Tuning a nanobody against a bacterial CULT domain-containing protein

The starting design was a nanobody (VHH) that sat against a bacterial CULT domain-containing protein using all three CDR loops and part of its framework.

Target sequence, possibly one domain of the protein: MIRCRACGAPITRRAWAIRVRDAHEHTVFNPAGLVFRIGCFVEAPGVRPFGPRSTAFSWFPGHAWMVSACAGCGCHLGWLFLAEPSAPGAPARPPVFHGLVLDRLVEGAGDSPSTPSA

Starting nanobody: QVQLVESGGGLVQAGGSLRLSCAASGFTSSIFLMAWYRQAPGKEREWVAAILLDTDETRYADSVKGRFTISRDNAKNTVYLQMNSLKPEDTAVYYCNVQRYRGYVWVPDYWGQGTQVTVSA

Here is the predicted structure of the unmutated complex.
């Protein structure tokens, strides 16, 4: 289980990690110059979207974004990315994914696979 | 210009109460949430409570739920933490934190300097 670093609420799972634009992890900048190291996930039930849908300055062309915050504590965890309608000839894109700020997450111990580690 | 001023810390016996205040002034950006964190000696900073300013929704860490109440004064950018049934484990420096944005573009958080809370057995 991947949890919110601030409050420990369950956010997502490593099994739901995906690659978007050939990578799971992306280092990106927003217009204010803040740097985010984000991981891409197909599901993140521990977040809630806030605010308007926007395409402005989207790091993933063809996707709008909404702010995503921890459902447990409300802290900013990333963005929900939603595919815009495709133009004719546009490449296929994942319809929905989450870009989560990795340094605001922790992986919890209780999610061990069939071979537990120390 | 931009200020976060915490107050209300002190020494109290176990079972007692304190009320912390965090007054925010000089912010030109939209405040998304105000939160309380705490840090005990030798431990990592931990989240305690938050209030989302757009919705007035409140959230609490399990360790304080039912004992602490976060609230705000709508006429001021001031957030309070009412701490009841205090335990020695609540001893920490309590920090106020502001998460903020301009037009939903995140800008750096702002942290207060902290206020000491000491709960004696």
């Amino acid at each position: 289980m991947i949890r919110c670093r601030a409050c420990g609420a369950p956010i997502t799972r490593r099994a739901w990690a995906i690659r978007v634009r050939d990578a799971h992890e992306h280092t990106v900048f927003n217009p204010a110059g803040l740097v985010f190291r984000i991981g891409c996930f197909v599901e993140a039930p521990g977040v809630r979207p806030f605010g308007p849908r926007s395409t402005a300055f989207s790091w993933f062309p063809g996707h709008a974004w909404m702010v995503s915050a921890c459902a447990g504590c409300g802290c900013h965890l990333g963005w929900l990315f939603l595919a815009e309608p495709s133009a004719p000839g546009a490449p296929a894109r994942p319809p929905v994914f989450h870009g989560l700020v990795l340094d605001r997450l922790v992986e919890g111990a209780g999610d061990s696979p069939s071979t537990p580690s120390a | 210009q931009v200020q976060l001023v915490e107050s209300g810390g002190g020494l109290v016996q176990a079972g007692g109460s304190l009320r912390l205040s965090c007054a925010a002034s000089g912010f030109t950006s939209s405040i998304f949430l105000m939160a309380w964190y705490r840090q005990a000696p030798g431990k990592e900073r931990e989240w305690v409570a938050a209030i989302l300013l757009d919705t007035d929704e409140t959230r609490y860490a399990d360790s304080v739920k039912g004992r602490f109440t976060i609230s705000r004064d709508n006429a001021k950018n001031t957030v309070y933490l009412q701490m009841n049934s205090l335990k020695p484990e609540d001893t920490a420096v309590y920090y106020c934190n502001v998460q903020r944005y301009r037009g939903y573009v995140w800008v750096p958080d702002y942290w207060g300097q902290g206020t000491q809370v000491t709960v004696s057995a």

Numbering runs sequentially along each chain, with no antibody scheme. In CDR1, Phe32 lay against target Phe50 and Ala69. In CDR2, Glu57 formed a salt bridge with target Arg48, while framework Trp47 covered target Cys7 and Cys73. CDR3 stretched across target Pro31, Leu34, Trp65 and His76.

All structures and binding outcomes here were computed, and none was measured. Each round mutated the best design so far, called the reference, and was compared with it. Mutations are always in the nanobody.

1. Phe32Tyr + Leu33Asn + Leu52Trp. Phe32 had touched target Phe50 and Ala69, Leu33 target Gly74, and Leu52 target Phe50. The modelled interface improved, and this variant became the reference. The nanobody settled into a shifted position, with Tyr32 hydrogen-bonded to the backbone of target Gly74 and Asn33 to that of target Cys73. Trp52 spread over target Arg48, Ala69 and Gly74. Small target residues leave backbone accessible, which probably suited polar groups and a broad ring, though no single mutation could be credited.

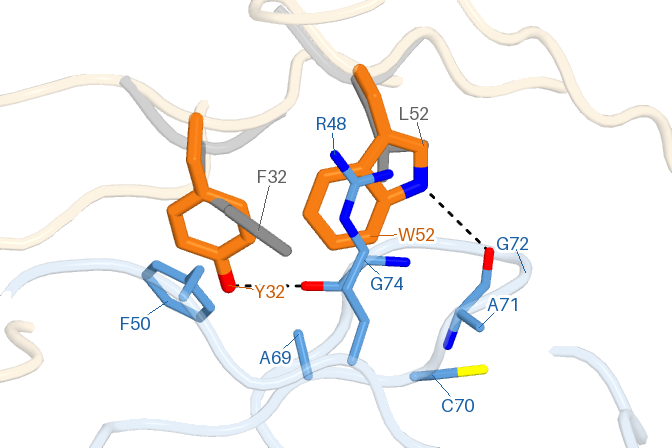
Phe32Tyr and Leu52Trp near target Arg48, Phe50, Ala69 and Gly74, with the old binder overlaid on the new pose (old side chains gray, new ones orange, target residues blue). The close-ups each come from a single predicted structure, whose polar contacts are dashed; some don't hold up in repeat predictions, and the text doesn't count them.

2. Asp54Arg + Thr55Gln + Trp106His. Asp54 had a salt bridge to target Arg48, which Thr55 only grazed. Trp106 rested on target Leu34, Phe36 and His76. Predicted binding was weaker. Arg54 found no lasting partner, and Gln55 remained marginal. His106 kept a backbone hydrogen bond to target Asn30 and contact with His76, but missed Leu34 and Phe36. Lost hydrophobic cover and a positive charge near target Arg48 were both plausible costs.

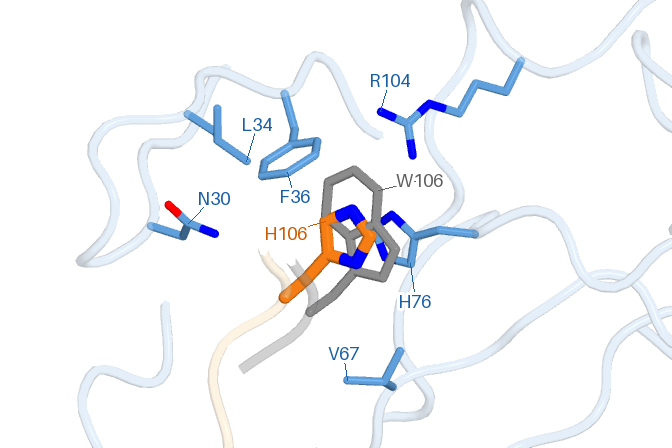
Trp106His among target Asn30, Leu34, Phe36 and His76.

3. Tyr32Lys + Tyr104Ser. Tyr32 had contacted target Phe50, Ala69 and Gly74, and Tyr104 had covered target Ser54, Ala56 and Trp65. The variant ranked lower. Lys32 retained only target Phe50, and Ser104 only target Trp65. The hydrogen bonds from Tyr32, Asn33 and Gln99 to the target's Cys73–Gly74 backbone all disappeared. Despite some new CDR3 contacts, that loosened grip may explain the drop.

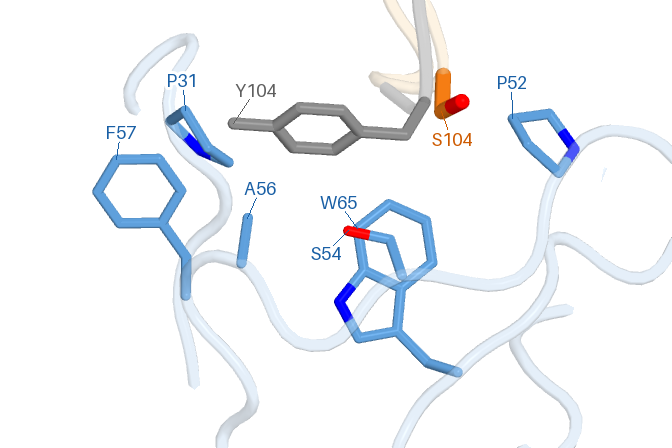
Tyr104Ser beside target Ser54, Ala56 and Trp65.

4. Trp52Glu + Tyr104Leu. Trp52 had spanned target Arg48, Ala69 and Gly74, while Tyr104 met target Ser54, Ala56 and Trp65. The predicted effect was strongly negative. No reliable binding arrangement emerged, so there were no new contacts to read. Glutamate might seem a natural partner for target Arg48, but it probably could not replace the tryptophan's flat surface. The leucine's share was unknown.

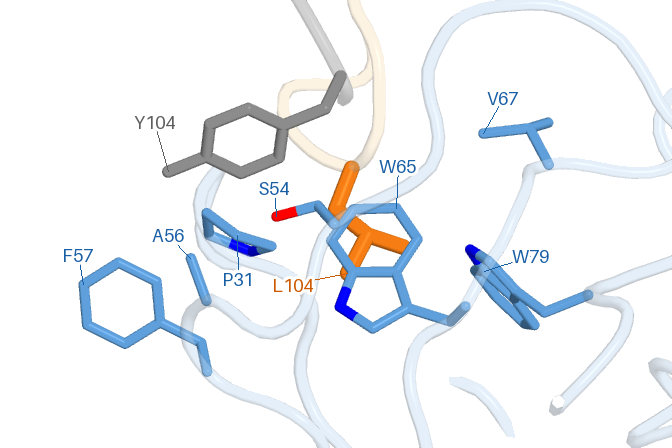
Tyr104Leu overlaid on the earlier design's pose, near target Ser54, Ala56 and Trp65.

5. Asp54Glu + Tyr104Asp. These replaced the residue pairing with target Arg48 and the ring over target Ser54, Ala56 and Trp65. Predicted binding was essentially unchanged, and the reference was kept. Glu54 lost the salt bridge. Asp104 touched target Pro52, Ser54 and Trp65 and hydrogen-bonded to that serine. Either the gains and losses cancelled, or neither original side chain was essential. This pointed toward the mutations at 32 and 52 as the likelier problems in rounds 3 and 4.

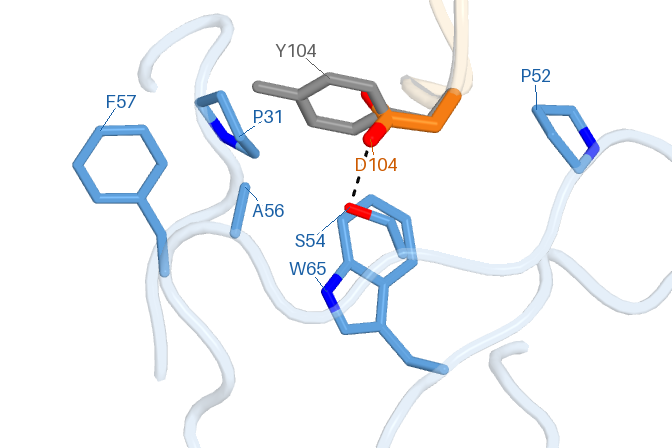
Tyr104Asp beside target Pro52, Ser54 and Trp65.

6. Thr55Trp + Val105Arg. Thr55 had only brushed target Arg48, and Val105 had leaned on target Pro31. The modelled interface deteriorated sharply. The nanobody docked differently, with Trp55 against target Arg53 and Leu82, and Arg105 just reaching target Pro95. The two bulkier side chains may not have fitted the original arrangement together.

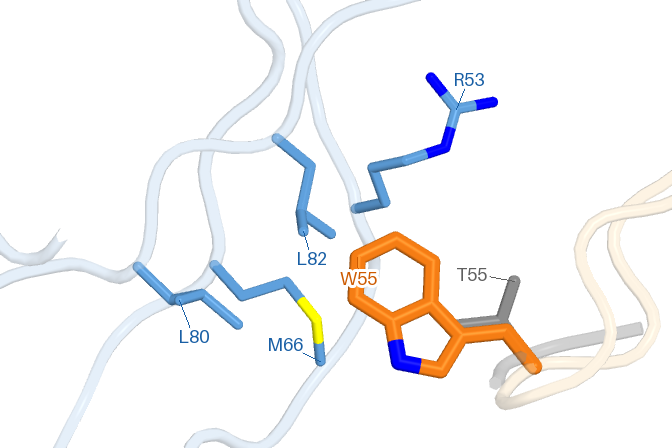
Thr55Trp near target Arg53 and Leu82, with the old binder overlaid on the new pose.

7. Trp52Phe + Tyr104Gly. The outgoing rings had covered target Arg48, Ala69 and Gly74 (Trp52) and target Ser54, Ala56 and Trp65 (Tyr104). This pair ranked far lower. Phe52 reached only target Gly74, Gly104 hardly met target Trp65, and Trp106 slipped off target Leu34. A smaller aromatic apparently could not span the same surface at 52, although glycine may also have made CDR3 too flexible.

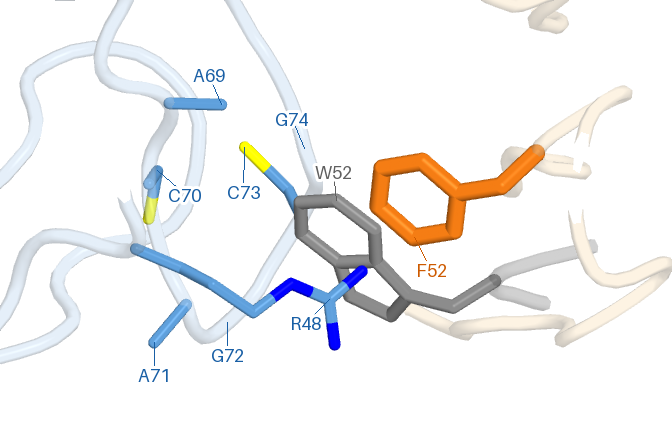
Trp52Phe facing target Arg48, Ala69 and Gly74.

8. Tyr32Phe + Asp54Thr + Tyr101Ile. Tyr32 had hydrogen-bonded to target Gly74, Asp54 had paired with target Arg48, and Tyr101 had lain along target Phe50, Gly51 and Pro52. The combination was predicted to impair binding severely, and the complex could not be placed with confidence. Losing the hydroxyl, the charge and a ring together may have been too much. Phenylalanine at 32 had been workable in the starting design, so context likely mattered.

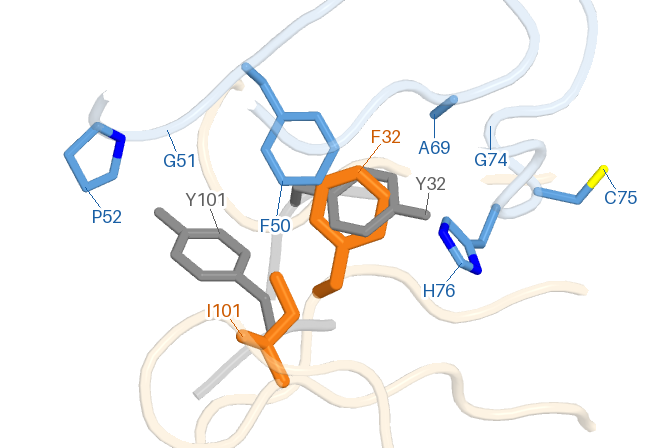
Tyr32Phe and Tyr101Ile near target Phe50, Gly51, Pro52 and Gly74.

9. Thr55Glu + Arg59Ser + Trp106Thr. Thr55 had been at the fringe of target Arg48, Arg59 against target Gly72, and Trp106 over target Leu34, Phe36 and His76. Predicted binding weakened. Glu55 gained a salt bridge to target Arg48, and Ser59 a hydrogen bond to the backbone of target Gly72. Thr106 touched target Val67 and His76 but lost Leu34, Phe36 and the bond to Asn30. As in round 2, shrinking residue 106 uncovered a hydrophobic patch, which the new polar contacts apparently did not offset.

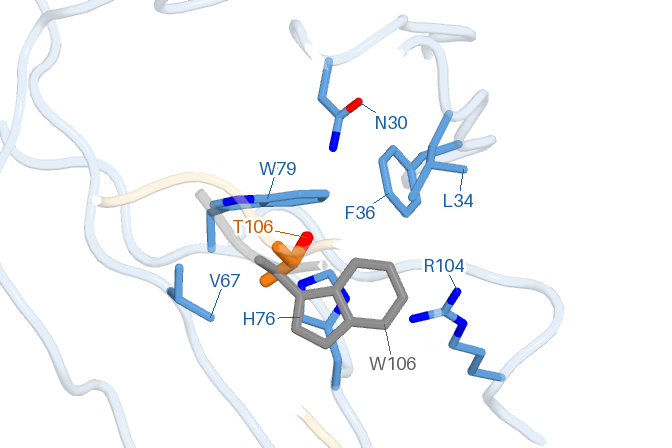
Trp106Thr among target Leu34, Phe36, Val67 and His76.

10. Tyr32Asn + Thr55Glu + Pro108Ser. Tyr32 had engaged target Phe50, Ala69 and Gly74, Thr55 had skimmed target Arg48, and Pro108 had sat on target Leu34. The variant ranked much lower, with no trustworthy docking. Glu55 had been accommodated in round 9, so suspicion fell more on losing the tyrosine ring and the proline, which may have stiffened CDR3.

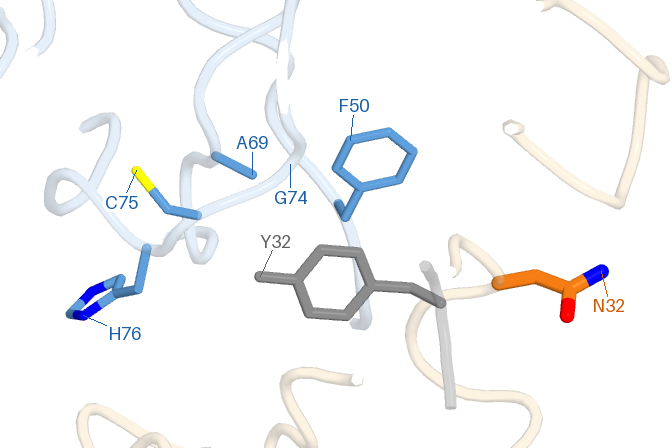
Tyr32Asn beside target Phe50, Ala69 and Gly74.

11. Tyr32Leu + Tyr101Val. Both tyrosines had touched target Phe50, with Tyr32 also reaching target Ala69 and Gly74, and Tyr101 target Gly51 and Pro52. The modelled interface deteriorated. Leu32 held only target Phe50, Val101 made glancing contact with target Phe50 and Val67, and the hydrogen bonds of Asn33 and Gln99 switched partners. Hydrophobic character alone seemed insufficient, perhaps because these side chains lacked reach.

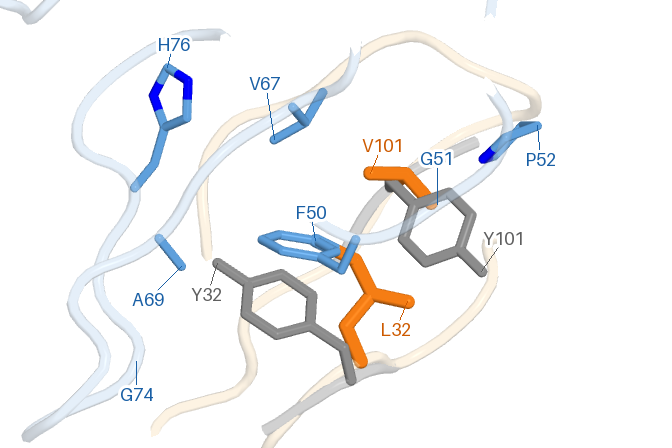
Tyr32Leu and Tyr101Val around target Phe50, Val67 and Gly74.

12. Trp52Ser + Gln99Trp. Trp52 had rested on target Arg48, Ala69 and Gly74, and Gln99 had hydrogen-bonded to the same glycine's backbone. Predicted binding was far weaker, and the model gave no dependable pose. Serine presumably left a gap at 52, while tryptophan at 99 may have crowded the target backbone.

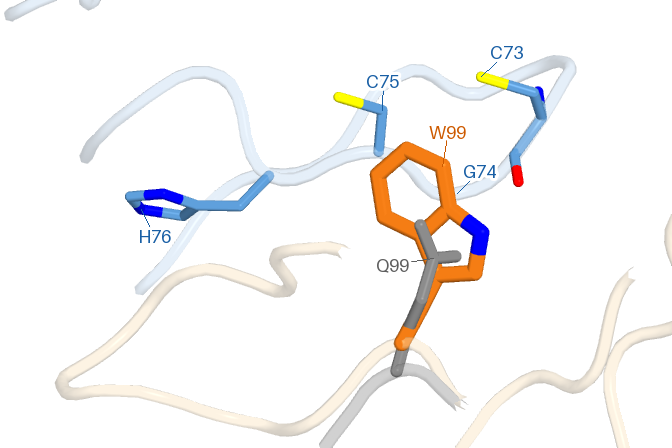
Gln99Trp overlaid on the earlier design's pose, beside target Gly74, Cys75 and His76.

13. Tyr32Phe + Trp52Phe + Gln99Glu. All three original residues had converged on target Gly74, with Tyr32 and Gln99 hydrogen-bonding to its backbone. The predicted effect was large and negative, and the nanobody's position became uncertain. Neither phenylalanine nor charged glutamate has a side chain that donates a hydrogen bond, so this patch probably lost polar contacts along with ring area.

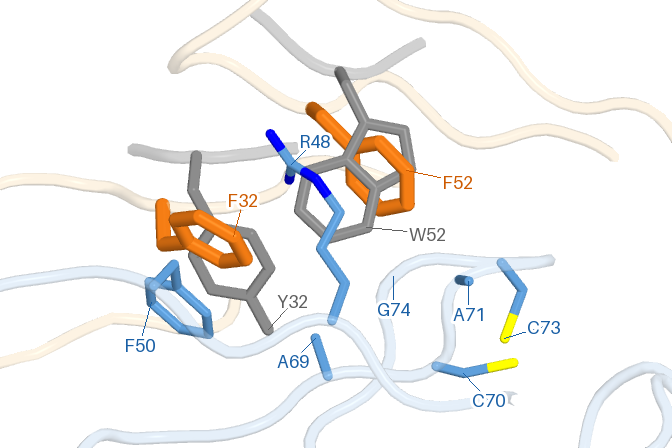
Trp52Phe and Tyr32Phe near target Arg48, Phe50, Ala69 and Gly74.

14. Tyr101Arg + Pro108Thr. Tyr101 had lined target Phe50, Gly51 and Pro52, and Pro108 had touched target Leu34. The modelled interface deteriorated markedly. Arg101 kept only target Pro52, Thr108 had no persistent contact, and Gln99 left target Gly74 as CDR3 contacts rearranged. A charge may have been ill suited to the surface around target Phe50, and losing proline may have reshaped the loop.

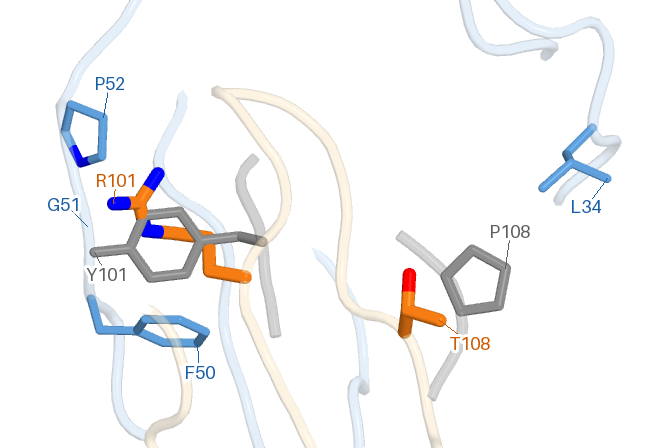
Tyr101Arg and Pro108Thr with target Leu34, Phe50 and Pro52.

15. Gln99Lys + Tyr101Leu. Gln99 had hydrogen-bonded to target Gly74, and Tyr101 had run along target Phe50, Gly51 and Pro52. Predicted binding was stronger, making this the new reference. Lys99 lay along target Gly74 and Cys75 without that bond, Leu101 nestled between target Phe50 and Val67, and Tyr104 picked up target Pro52. Leucine may have filled a hydrophobic spot that valine had only skimmed. However, Tyr32 lost packing against target Ala69 and Gly74, and Asn33 lost its bond to target Cys73, so the contacts only partly explained the gain.

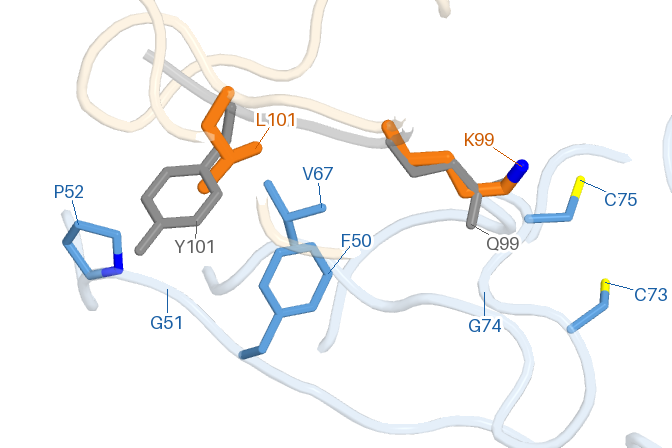
Gln99Lys and Tyr101Leu beside target Phe50, Val67, Gly74 and Cys75.

16. Ser30Gly + Val105Gly. Ser30 had no regular contact with the target, while Val105 sat against target Pro31. These mutations were predicted to impair binding. Gly30 stayed uninvolved, and Gly105 came only loosely near target Trp65, Val67, His76 and Trp79. Tyr104 moved from target Pro52, Ser54 and Trp65 to target Pro31 and Phe57, suggesting that valine had helped position the CDR3 tip.

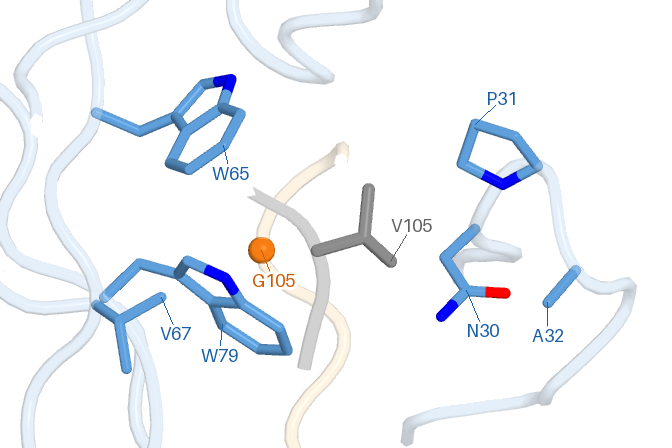
Val105Gly near target Pro31, Trp65, Val67 and Trp79.

The best design overall came from round 15 and carried Phe32Tyr + Leu33Asn + Leu52Trp + Gln99Lys + Tyr101Leu. It ranked far higher than the start, with a confidently modelled interface.

Final nanobody: QVQLVESGGGLVQAGGSLRLSCAASGFTSSIYNMAWYRQAPGKEREWVAAIWLDTDETRYADSVKGRFTISRDNAKNTVYLQMNSLKPEDTAVYYCNVKRLRGYVWVPDYWGQGTQVTVSA

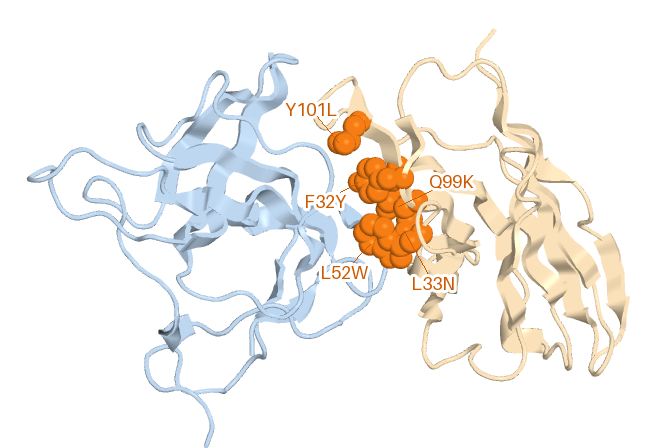
The whole final complex, with the target pale blue, the nanobody pale orange and side chains that differ from the start as orange spheres.

For this target, the predictions favored broad rings and well-fitted hydrophobic side chains, though no mutation was tested alone. Trp52 covered target Arg48, Ala69 and Gly74, and Trp106 covered target Leu34, Phe36, Val67 and His76. Tyr32 and Leu101 met target Phe50, Lys99 followed target Gly74 and Cys75, and Val105 and Pro108 rested on target Pro31 and Leu34. Trp47, never varied, stayed against target Cys7 and Cys73.

Acidic Asp54 and Glu57 complemented target Arg48, although the Asp54 salt bridge looked dispensable, and position 104 accepted aspartate as well as tyrosine. Hydrogen bonds to the target backbone came and went without reliably tracking the outcome. The predictions argued against smaller residues at 52 or 106, replacing Tyr32 or Pro108, glycines at the CDR3 tip, and giving up hydrophobic cover for extra polar contacts.